# Mutating a nanobody against flavin prenyltransferase UbiX

The target was the flavin prenyltransferase UbiX from Alphaproteobacteria.

Target sequence: MTKTRVVLGVSGASGAVLSLAVARHLTSADIEIDLVVSPAARLTLAQECGPDALKELRQSASRHHAPADIGASIASGSVPVSGMIVAPCSMRSLGAIAHGLDDNLLTRAAGVQLKERRPLVLLTREAPLTLAHLRNMTAAAEMGAIILPPVPAFYLNPVNITEIADQIAARAVDCLKVCEPAAKQWHPGNEADPVDRSESKLHIP

Starting nanobody, numbered sequentially along the chain: QLQLVESGGGLVQAGGSMRLSCAASRNIFFFDMGWHRQAPGKQRELVAKIWFGFTYYADSVKGRFTISRDNTKNTVYLQMNSLKVEDTAVYYCAANDGTRRRTYWGQGTQVTVSS

Predicted complex (target, then binder):
Amino acid sequence: MTKTRVVLGVSGASGAVLSLAVARHLTSADIEIDLVVSPAARLTLAQECGPDALKELRQSASRHHAPADIGASIASGSVPVSGMIVAPCSMRSLGAIAHGLDDNLLTRAAGVQLKERRPLVLLTREAPLTLAHLRNMTAAAEMGAIILPPVPAFYLNPVNITEIADQIAARAVDCLKVCEPAAKQWHPGNEADPVDRSESKLHIP
Amino acid sequence: QLQLVESGGGLVQAGGSMRLSCAASRNIFFFDMGWHRQAPGKQRELVAKIWFGFTYYADSVKGRFTISRDNTKNTVYLQMNSLKVEDTAVYYCAANDGTRRRTYWGQGTQVTVSS
Repeated sequence: MTKTRVVLGVSGASGAVLSLAVARHLTSADIEIDLVVSPAARLTLAQECGPDALKELRQSASRHHAPADIGASIASGSVPVSGMIVAPCSMRSLGAIAHGLDDNLLTRAAGVQLKERRPLVLLTREAPLTLAHLRNMTAAAEMGAIILPPVPAFYLNPVNITEIADQIAARAVDCLKVCEPAAKQWHPGNEADPVDRSESKLHIP
Repeated sequence: QLQLVESGGGLVQAGGSMRLSCAASRNIFFFDMGWHRQAPGKQRELVAKIWFGFTYYADSVKGRFTISRDNTKNTVYLQMNSLKVEDTAVYYCAANDGTRRRTYWGQGTQVTVSS
């Protein structure tokens, strides 16, 4: 039985923890990961997530590909992957993808998703944005990429950075449409809605 | 299924140090790992938490306790220094998989700080 297979690209924008959160959601859903980590992302993973982060990320992946290896399997549309997440997506990678540069394996694999009409989710991390950044996001979106800036969903009342990162990652994986949605859905009668009978009793601290 | 087993508790004099260990049945790198404690007659409270490169501490233990993780041994530690009688409690290891919002608990280990 062949497991679902997706590409995880990690580029050098701040927010390296997003790659770990996405990997957590993919492996929890029993999805195989083809991993590509840019040279800049090796640095941000170590700086932001500690010395073990890259090693553990690679161990969670089924395959790890060098960013210079343009001959890797994921550079071909004939390899049956179900989509790709770039987390985080640097403005450099966004620009290359938006203009079809294919100048390394990460940007090439992204281009393959677009030409094969598979989901491509870009967690574009930059603030503030220049006009060029906005134009590149527009161009990528016109080609079918899903532009998903990693912004907090404040209405979910997150209490720490882990909740923020996990919710962004869950949303990104949901956009691939390769598994059941990770976000809690409202269902009348038995959901963890605040008005659930057991939860509606006051648990005031 | 994740099983957690605490060890390292016992009796210690105030001002002393102690290290708790929590051995997990599988790789824990992607879990939010934490220590909670429950003193007699009180509610269980979060003491420390570690997630990837982030740590959190309760104000009552900040600067005295250190949480750490050894991923090769699937083990989380709580180093407790400058112990106070108020630190007396049952200490529980917890693991949270944020994708499911489920918390796994150990059986607990007793820490008693004598004056």

All structures and binding effects described here were predicted by computation, and none was measured experimentally.

## 1. Asp32→Ile and Asn96→His

The binder's Asp32, in CDR1, formed a salt bridge with target Arg24 and rested against target Thr162, near the like-charged Asp166. Asn96 in CDR3 only grazed the same arginine. Replacing them with isoleucine and histidine greatly reduced predicted binding, and the starting design remained the incumbent. The mutant could not be placed reliably on the target. Losing a charge partner for Arg24 may have mattered, though the two mutations were not separated.

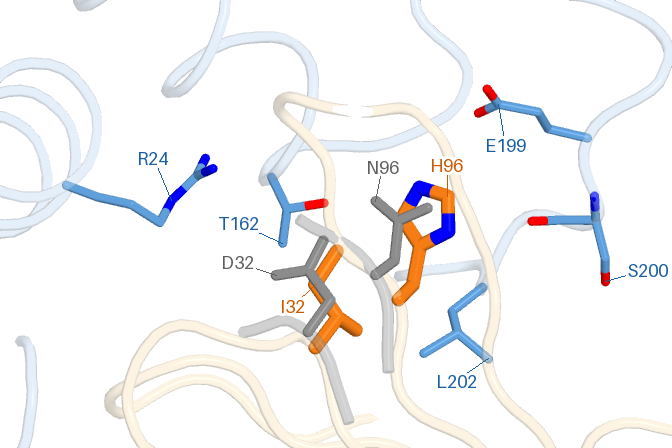
Asp32→Ile and Asn96→His near target Arg24 and Thr162, with old side chains gray, new ones orange and target residues blue. The close-ups each come from a single predicted structure, whose polar contacts are dashed; the text goes by what most predictions agree on, which may be fewer bonds.

## 2. Asn27→Tyr and Thr99→Asp

Asn27 in CDR1 lightly touched target Glu56. Thr99 in CDR3 lay against the target helix carrying Arg24, His25 and Ser28, and hydrogen-bonded to the serine. Predicted binding was sharply reduced, with no dependable bound structure. Aspartate may have been costly to strip of water against that helix, or tyrosine too bulky for its site.

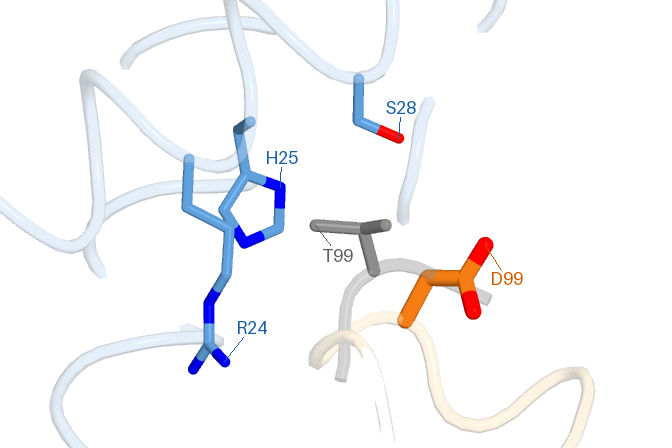
Thr99→Asp overlaid on the incumbent's pose, beside target Arg24, His25 and Ser28.

## 3. Gly53→Leu and Tyr56→His

Both mutations lay in CDR2, where Gly53 brushed target Cys49 and Tyr56 made no lasting contact. The pair reduced predicted binding and was dropped. Leu53 packed against target Glu48, Cys49 and Gly50, while His56 just reached target Val159. These added contacts did not explain the loss, although replacing a flexible glycine with a large side chain could have strained the loop.

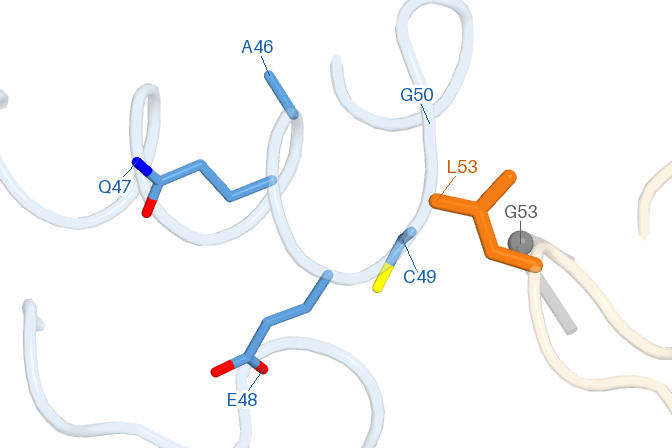
Gly53→Leu beside target Glu48, Cys49 and Gly50.

## 4. Phe30→His and Trp51→Tyr

Phe30 in CDR1 sat against target Leu20, Ala23, Arg24 and Ser60, with a backbone hydrogen bond to Arg24. Trp51 in CDR2 covered target Val17, Arg24, Thr162 and Ala165. A large reduction in predicted binding followed, leaving the mutant's position uncertain. Both replacements were aromatic, but polar histidine may have been a poor substitute for phenylalanine beside the target's leucine and alanine.

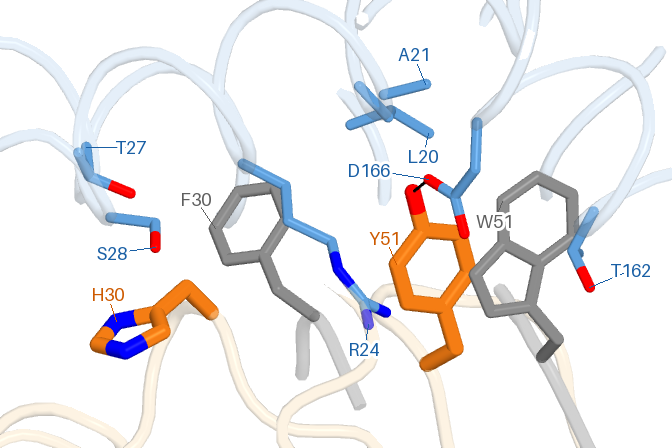
Trp51→Tyr and Phe30→His with target Leu20, Arg24, Thr162 and Asp166.

## 5. Asp32→Glu and Thr99→Gln

These mutations lengthened two binder side chains: Asp32, the salt-bridge partner of target Arg24, and Thr99, which touched target Arg24, His25 and Ser28. Predicted binding was reduced, so neither was kept. No trustworthy contacts emerged. Because charge and polarity were preserved, the extra length may have been unwelcome at one or both sites.

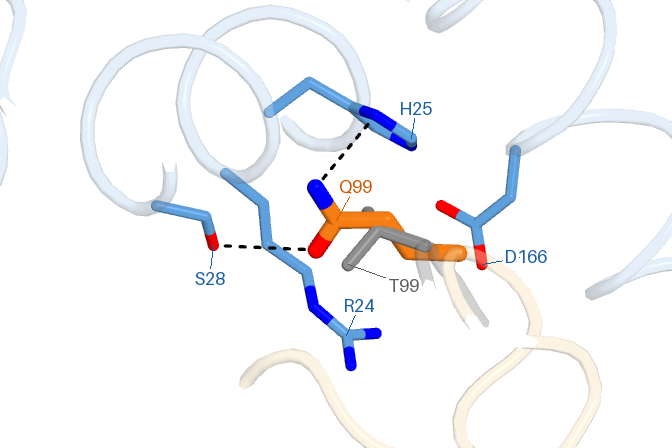
Thr99→Gln with target Arg24, His25, Ser28 and Asp166.

## 6. Asp32→Thr, Trp51→Ala, Phe52→Ser and Gly98→Asn

In the incumbent, Asp32 paired with target Arg24, Trp51 spanned target Val17, Arg24, Thr162 and Ala165, and Phe52 met target Val17 and Leu20. Gly98 in CDR3 skimmed target Arg24 and Asp166. Together the four mutations reduced predicted binding severely, and no reliable complex was modelled. Removing two CDR2 rings and a negative charge probably gave up both hydrophobic burial and electrostatic attraction.

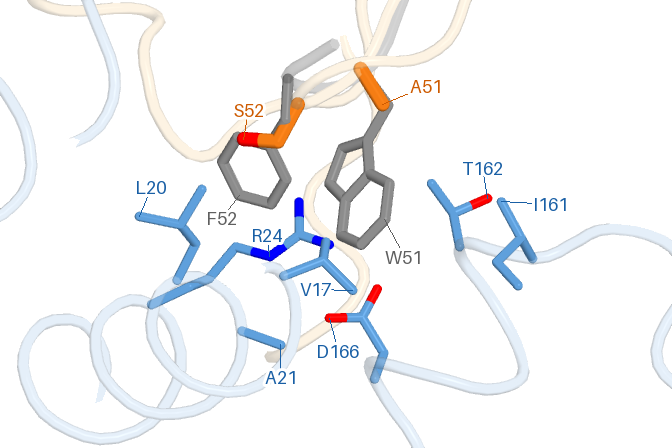
Phe52→Ser and Trp51→Ala overlaid on the incumbent's pose, near target Val17, Leu20, Arg24 and Thr162.

## 7. Thr99→Val and Arg102→Leu

Within CDR3, Thr99 hydrogen-bonded to target Ser28 as it leaned on that helix, whereas Arg102 had no regular partner. Predicted binding improved, and this mutant became the incumbent.

Val99 kept the packing against target Arg24, His25 and Ser28 without the hydrogen bond, and Leu102 made no steady contact. The binder shifted, so that its Phe52 reached target Arg24 and its Phe30 left target Ala23. Valine has nearly the shape of threonine but no hydroxyl, suggesting that fit mattered more here than polarity. The change at position 102 could also have contributed.

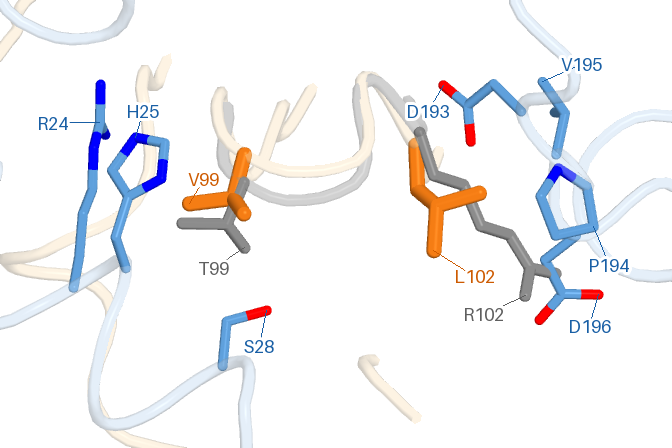
Thr99→Val and Arg102→Leu, with the old binder overlaid on the new pose, near target Arg24, His25, Ser28 and Asp196.

## 8. Phe54→Tyr and Arg101→Ile

Phe54 in CDR2 touched target Val17. Arg101 in CDR3 formed a salt bridge with target Glu163 but lay near the positive target Lys184. Predicted binding was essentially unchanged, and the incumbent stayed. Tyr54 retained the valine contact, Ile101 grazed target Asp196 and Lys201, and the binder's framework Asn71 lost its packing against target Glu56. Relief of charge repulsion may have offset the missing salt bridge.

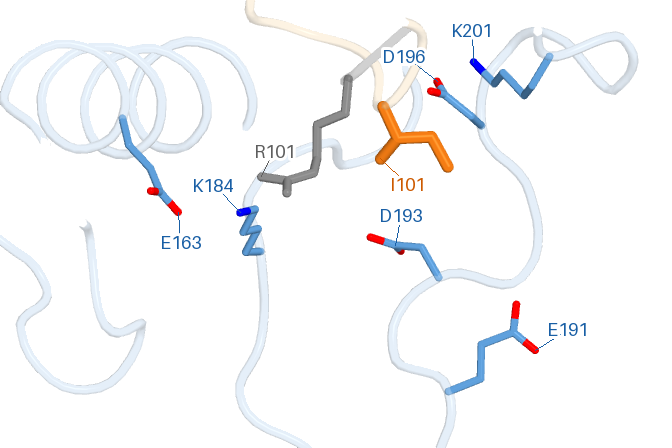
Arg101→Ile among target Glu163, Lys184, Asp196 and Lys201.

## 9. Gly53→Ala and Arg100→Lys

Gly53 in CDR2 and Arg100 in CDR3 made only glancing contact with target Cys49 and Ser28, respectively. This combination reduced predicted binding and was set aside. Binder Ala53 packed against Cys49 and shared a backbone hydrogen bond with it, while Lys100 still just touched Ser28. However, the binder moved, separating its Phe52 from target Arg24 and its Asn71 from target Glu56. Those losses may have outweighed the local gain.

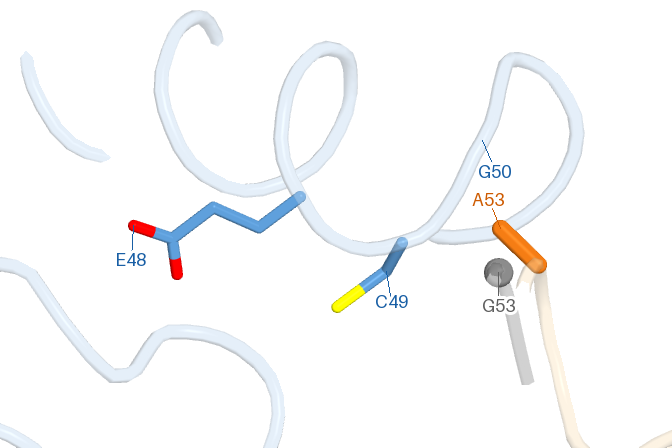
Gly53→Ala next to target Glu48, Cys49 and Gly50.

## 10. Phe30→Glu and Leu102→Tyr

The incumbent's Phe30 nestled among target Leu20, Arg24, Glu56 and Ser60, while its Leu102 had no consistent contact. With glutamate and tyrosine in their places, predicted binding was much reduced and the bound arrangement was unresolved. Glutamate would have removed the ring's packing and brought a negative charge near target Glu56. As in mutant 4, a more polar residue at position 30 was a plausible cause, but it was not tested alone.

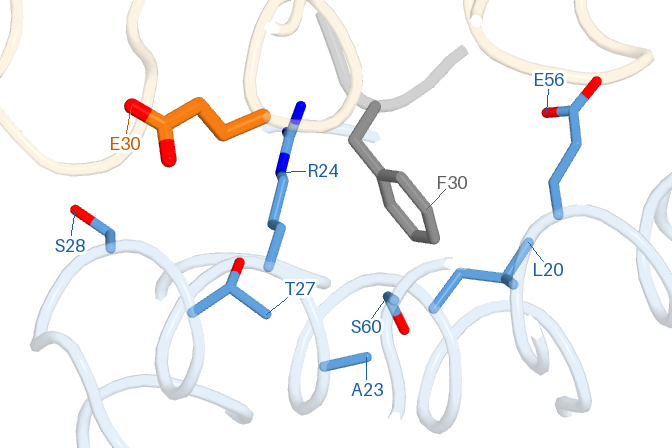
Phe30→Glu among target Leu20, Arg24, Glu56 and Ser60.

## 11. Trp51→Asp, Asn96→Arg, Gly98→Thr and Arg100→Lys

Trp51 in CDR2 now lay against target Val17, Thr162 and Ala165. In CDR3, Asn96 had no stable contact, Gly98 brushed target Arg24 and Asp166, and Arg100 grazed target Ser28. Predicted binding was greatly improved, and all four mutations entered the incumbent.

Asp51 formed a salt bridge with target Arg24 and a hydrogen bond to target Thr162, despite sitting near the negative Asp166. Thr98 hydrogen-bonded to both target Arg24 and Asp166, Arg96 paired with target Asp196, and Lys100 stayed peripheral. As the pose shifted, binder Phe30, Phe52 and Phe54 gained target Ala23, Ala21 and Ile161, respectively. Binder Phe29 lost target Ala53, and Phe30 lost target Leu20 and Glu56.

A polar network around the target's Arg24 probably suited this charged patch better than a large ring, although no single mutation could be credited.

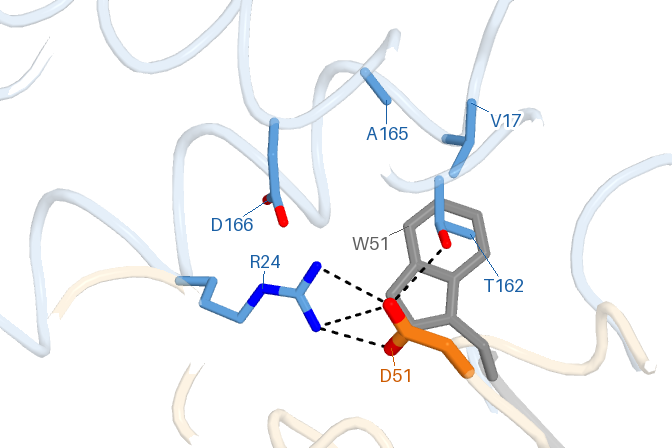
Trp51→Asp with target Val17, Arg24, Thr162, Ala165 and Asp166.

## 12. Gly53→Ala and Asp97→Asn

In the new pose, Gly53 of CDR2 had no persistent contact, and Asp97 of CDR3 just reached target Ser28. The two mutations improved predicted binding and were carried forward. Binder Ala53 packed against target Cys49, Asn97 kept the light serine contact, and binder Arg101 came near target Lys184.

The alanine's methyl group may have filled a small gap, or removing the charge at position 97 may have helped. The same alanine had accompanied a reduction in mutant 9, so its value probably depended on the pose and the other mutations.

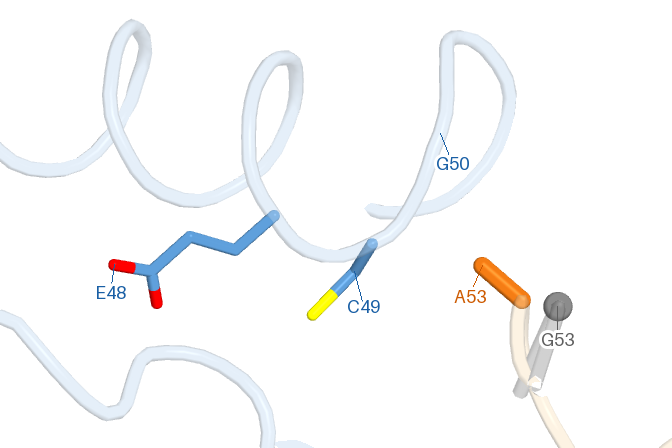
Gly53→Ala alongside target Glu48, Cys49 and Gly50.

## 13. Phe31→Pro and Arg101→Gly

Phe31 in CDR1 made slight contact with target Arg24. Arg101 in CDR3 now packed against target Lys184, Asp193 and Asp196, formed a salt bridge with Asp193, and hydrogen-bonded to the target backbone at Pro194 and Arg197. Predicted binding was heavily reduced, and the mutant found no convincing placement. Glycine would have erased side-chain interactions more extensive than those at stake in mutant 8, while proline could have distorted CDR1.

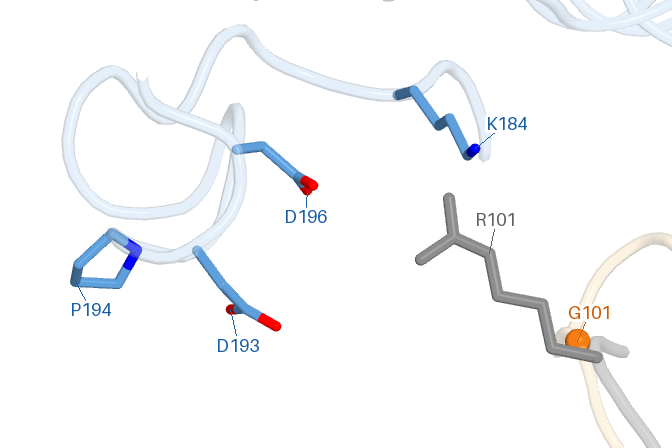
Arg101→Gly with target Lys184, Asp193, Pro194 and Asp196.

## 14. Asn27→Ser and Thr103→Arg

Asn27 in CDR1 hydrogen-bonded to target Glu56, and Thr103 in CDR3 paired its backbone with a target strand at Arg197 and Glu199. The result was reduced predicted binding, so the incumbent stood. Ser27 only skimmed Glu56, and Arg103 gained a salt bridge to Glu199 but lost the backbone bonds. The pose shifted, returning binder Phe30 to target Leu20 and Glu56. These gains apparently did not repay the lost hydrogen bonds.

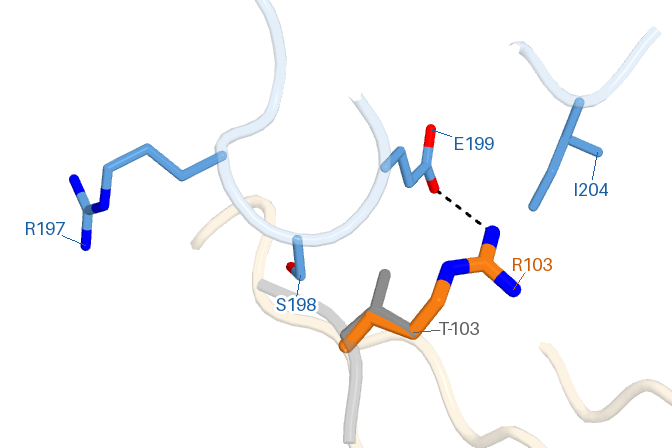
Thr103→Arg beside target Arg197, Ser198 and Glu199.

## 15. Phe29→His, Phe30→Tyr, Arg101→Asn and Leu102→Glu

In CDR1, Phe29 contacted target Leu20, Ala53 and Glu56, and Phe30 contacted target Ala23, Arg24 and Ser60. In CDR3, Arg101 engaged the target loop around Asp193, and Leu102 rested on target Arg197. This mutant showed strongly reduced predicted binding, with no credible pose. Making the rings more polar while removing the arginine may have weakened two parts of the interface at once.

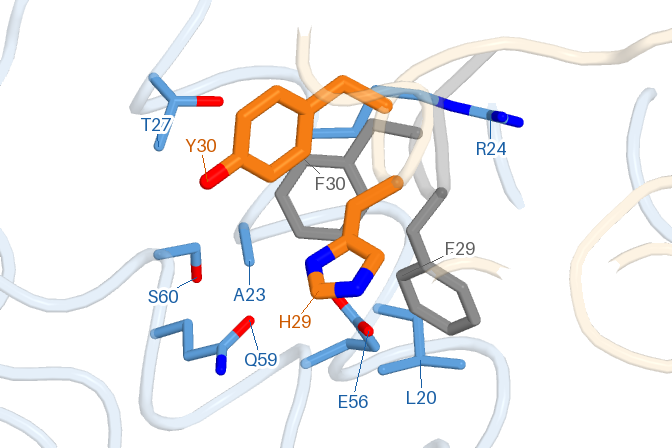
Phe30→Tyr and Phe29→His overlaid on the incumbent's pose, near target Leu20, Ala23, Arg24 and Glu56.

## 16. Phe52→Tyr and Phe54→Asn

The CDR2 phenylalanines shared a largely hydrophobic patch, with Phe52 on target Val17, Leu20, Ala21 and Arg24, and Phe54 on target Val17, Ile161 and Thr162. Changing both reduced predicted binding by a wide margin and left the contacts undetermined. Tyrosine may have pushed a hydroxyl into nonpolar surroundings, and asparagine probably could not replace a ring's packing.

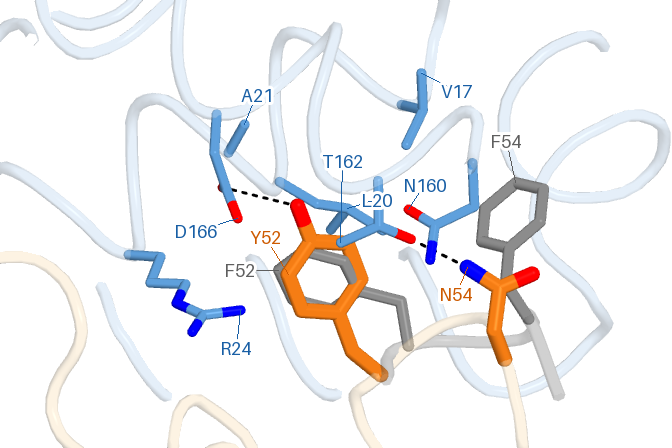
Phe52→Tyr and Phe54→Asn with target Val17, Leu20, Ala21, Arg24 and Thr162.

## 17. Thr103→Val and Tyr104→Gly

In CDR3, Thr103 made backbone hydrogen bonds with target Arg197 and Glu199, while Tyr104 lightly touched target Glu199 and Lys201. Predicted binding was greatly reduced, and no reliable pose was obtained. Valine can make the same backbone bonds as threonine, so the contacts offered little explanation. Glycine may have loosened the segment that paired with the target strand.

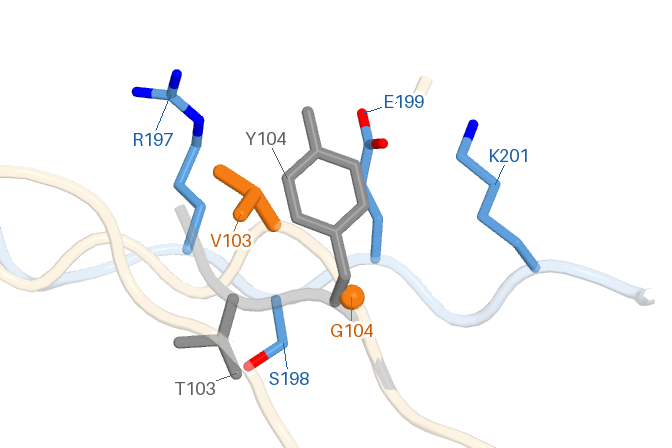
Thr103→Val and Tyr104→Gly overlaid on the incumbent's pose, beside target Arg197, Glu199 and Lys201.

## The resulting design and the target's preferences

Mutant 12 was the best design overall, with predicted binding greatly improved over the start. It carried Trp51→Asp, Gly53→Ala, Asn96→Arg, Asp97→Asn, Gly98→Thr, Thr99→Val, Arg100→Lys and Arg102→Leu.

Final sequence: QLQLVESGGGLVQAGGSMRLSCAASRNIFFFDMGWHRQAPGKQRELVAKIDFAFTYYADSVKGRFTISRDNTKNTVYLQMNSLKVEDTAVYYCAARNTVKRLTYWGQGTQVTVSS

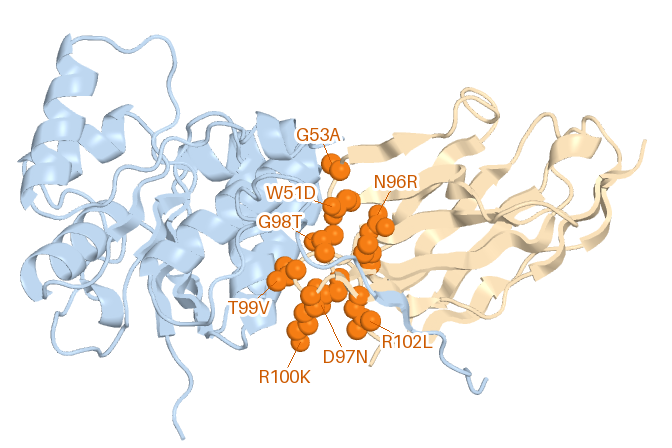
The whole final complex, with the target pale blue, the binder pale orange and side chains that differ from the start as orange spheres.

The predictions favored nonpolar rings against the target's helices, supplied by binder Phe29, Phe30, Phe52 and Phe54. Beside these, they favored short polar partners for target Arg24, with aspartate at binder position 51 and threonine at 98. Compact nonpolar side chains suited positions 99 and, in the later pose, 53. Along the target's C-terminal loop and strand, the preferred arrangement used binder Arg101 for charge pairing, Leu102 for packing and Thr103 for backbone hydrogen bonds.

Since mutations always came in groups, these preferences remained inferences. With that caution, the predictions favored avoiding polar replacements at binder positions 29, 30 and 52, a small polar residue at 54, bulk at 53, and acidic or longer side chains at 99. They also argued against proline at 31 and glycine at 101 or 104, which could unsettle the loops that held the contacts in place.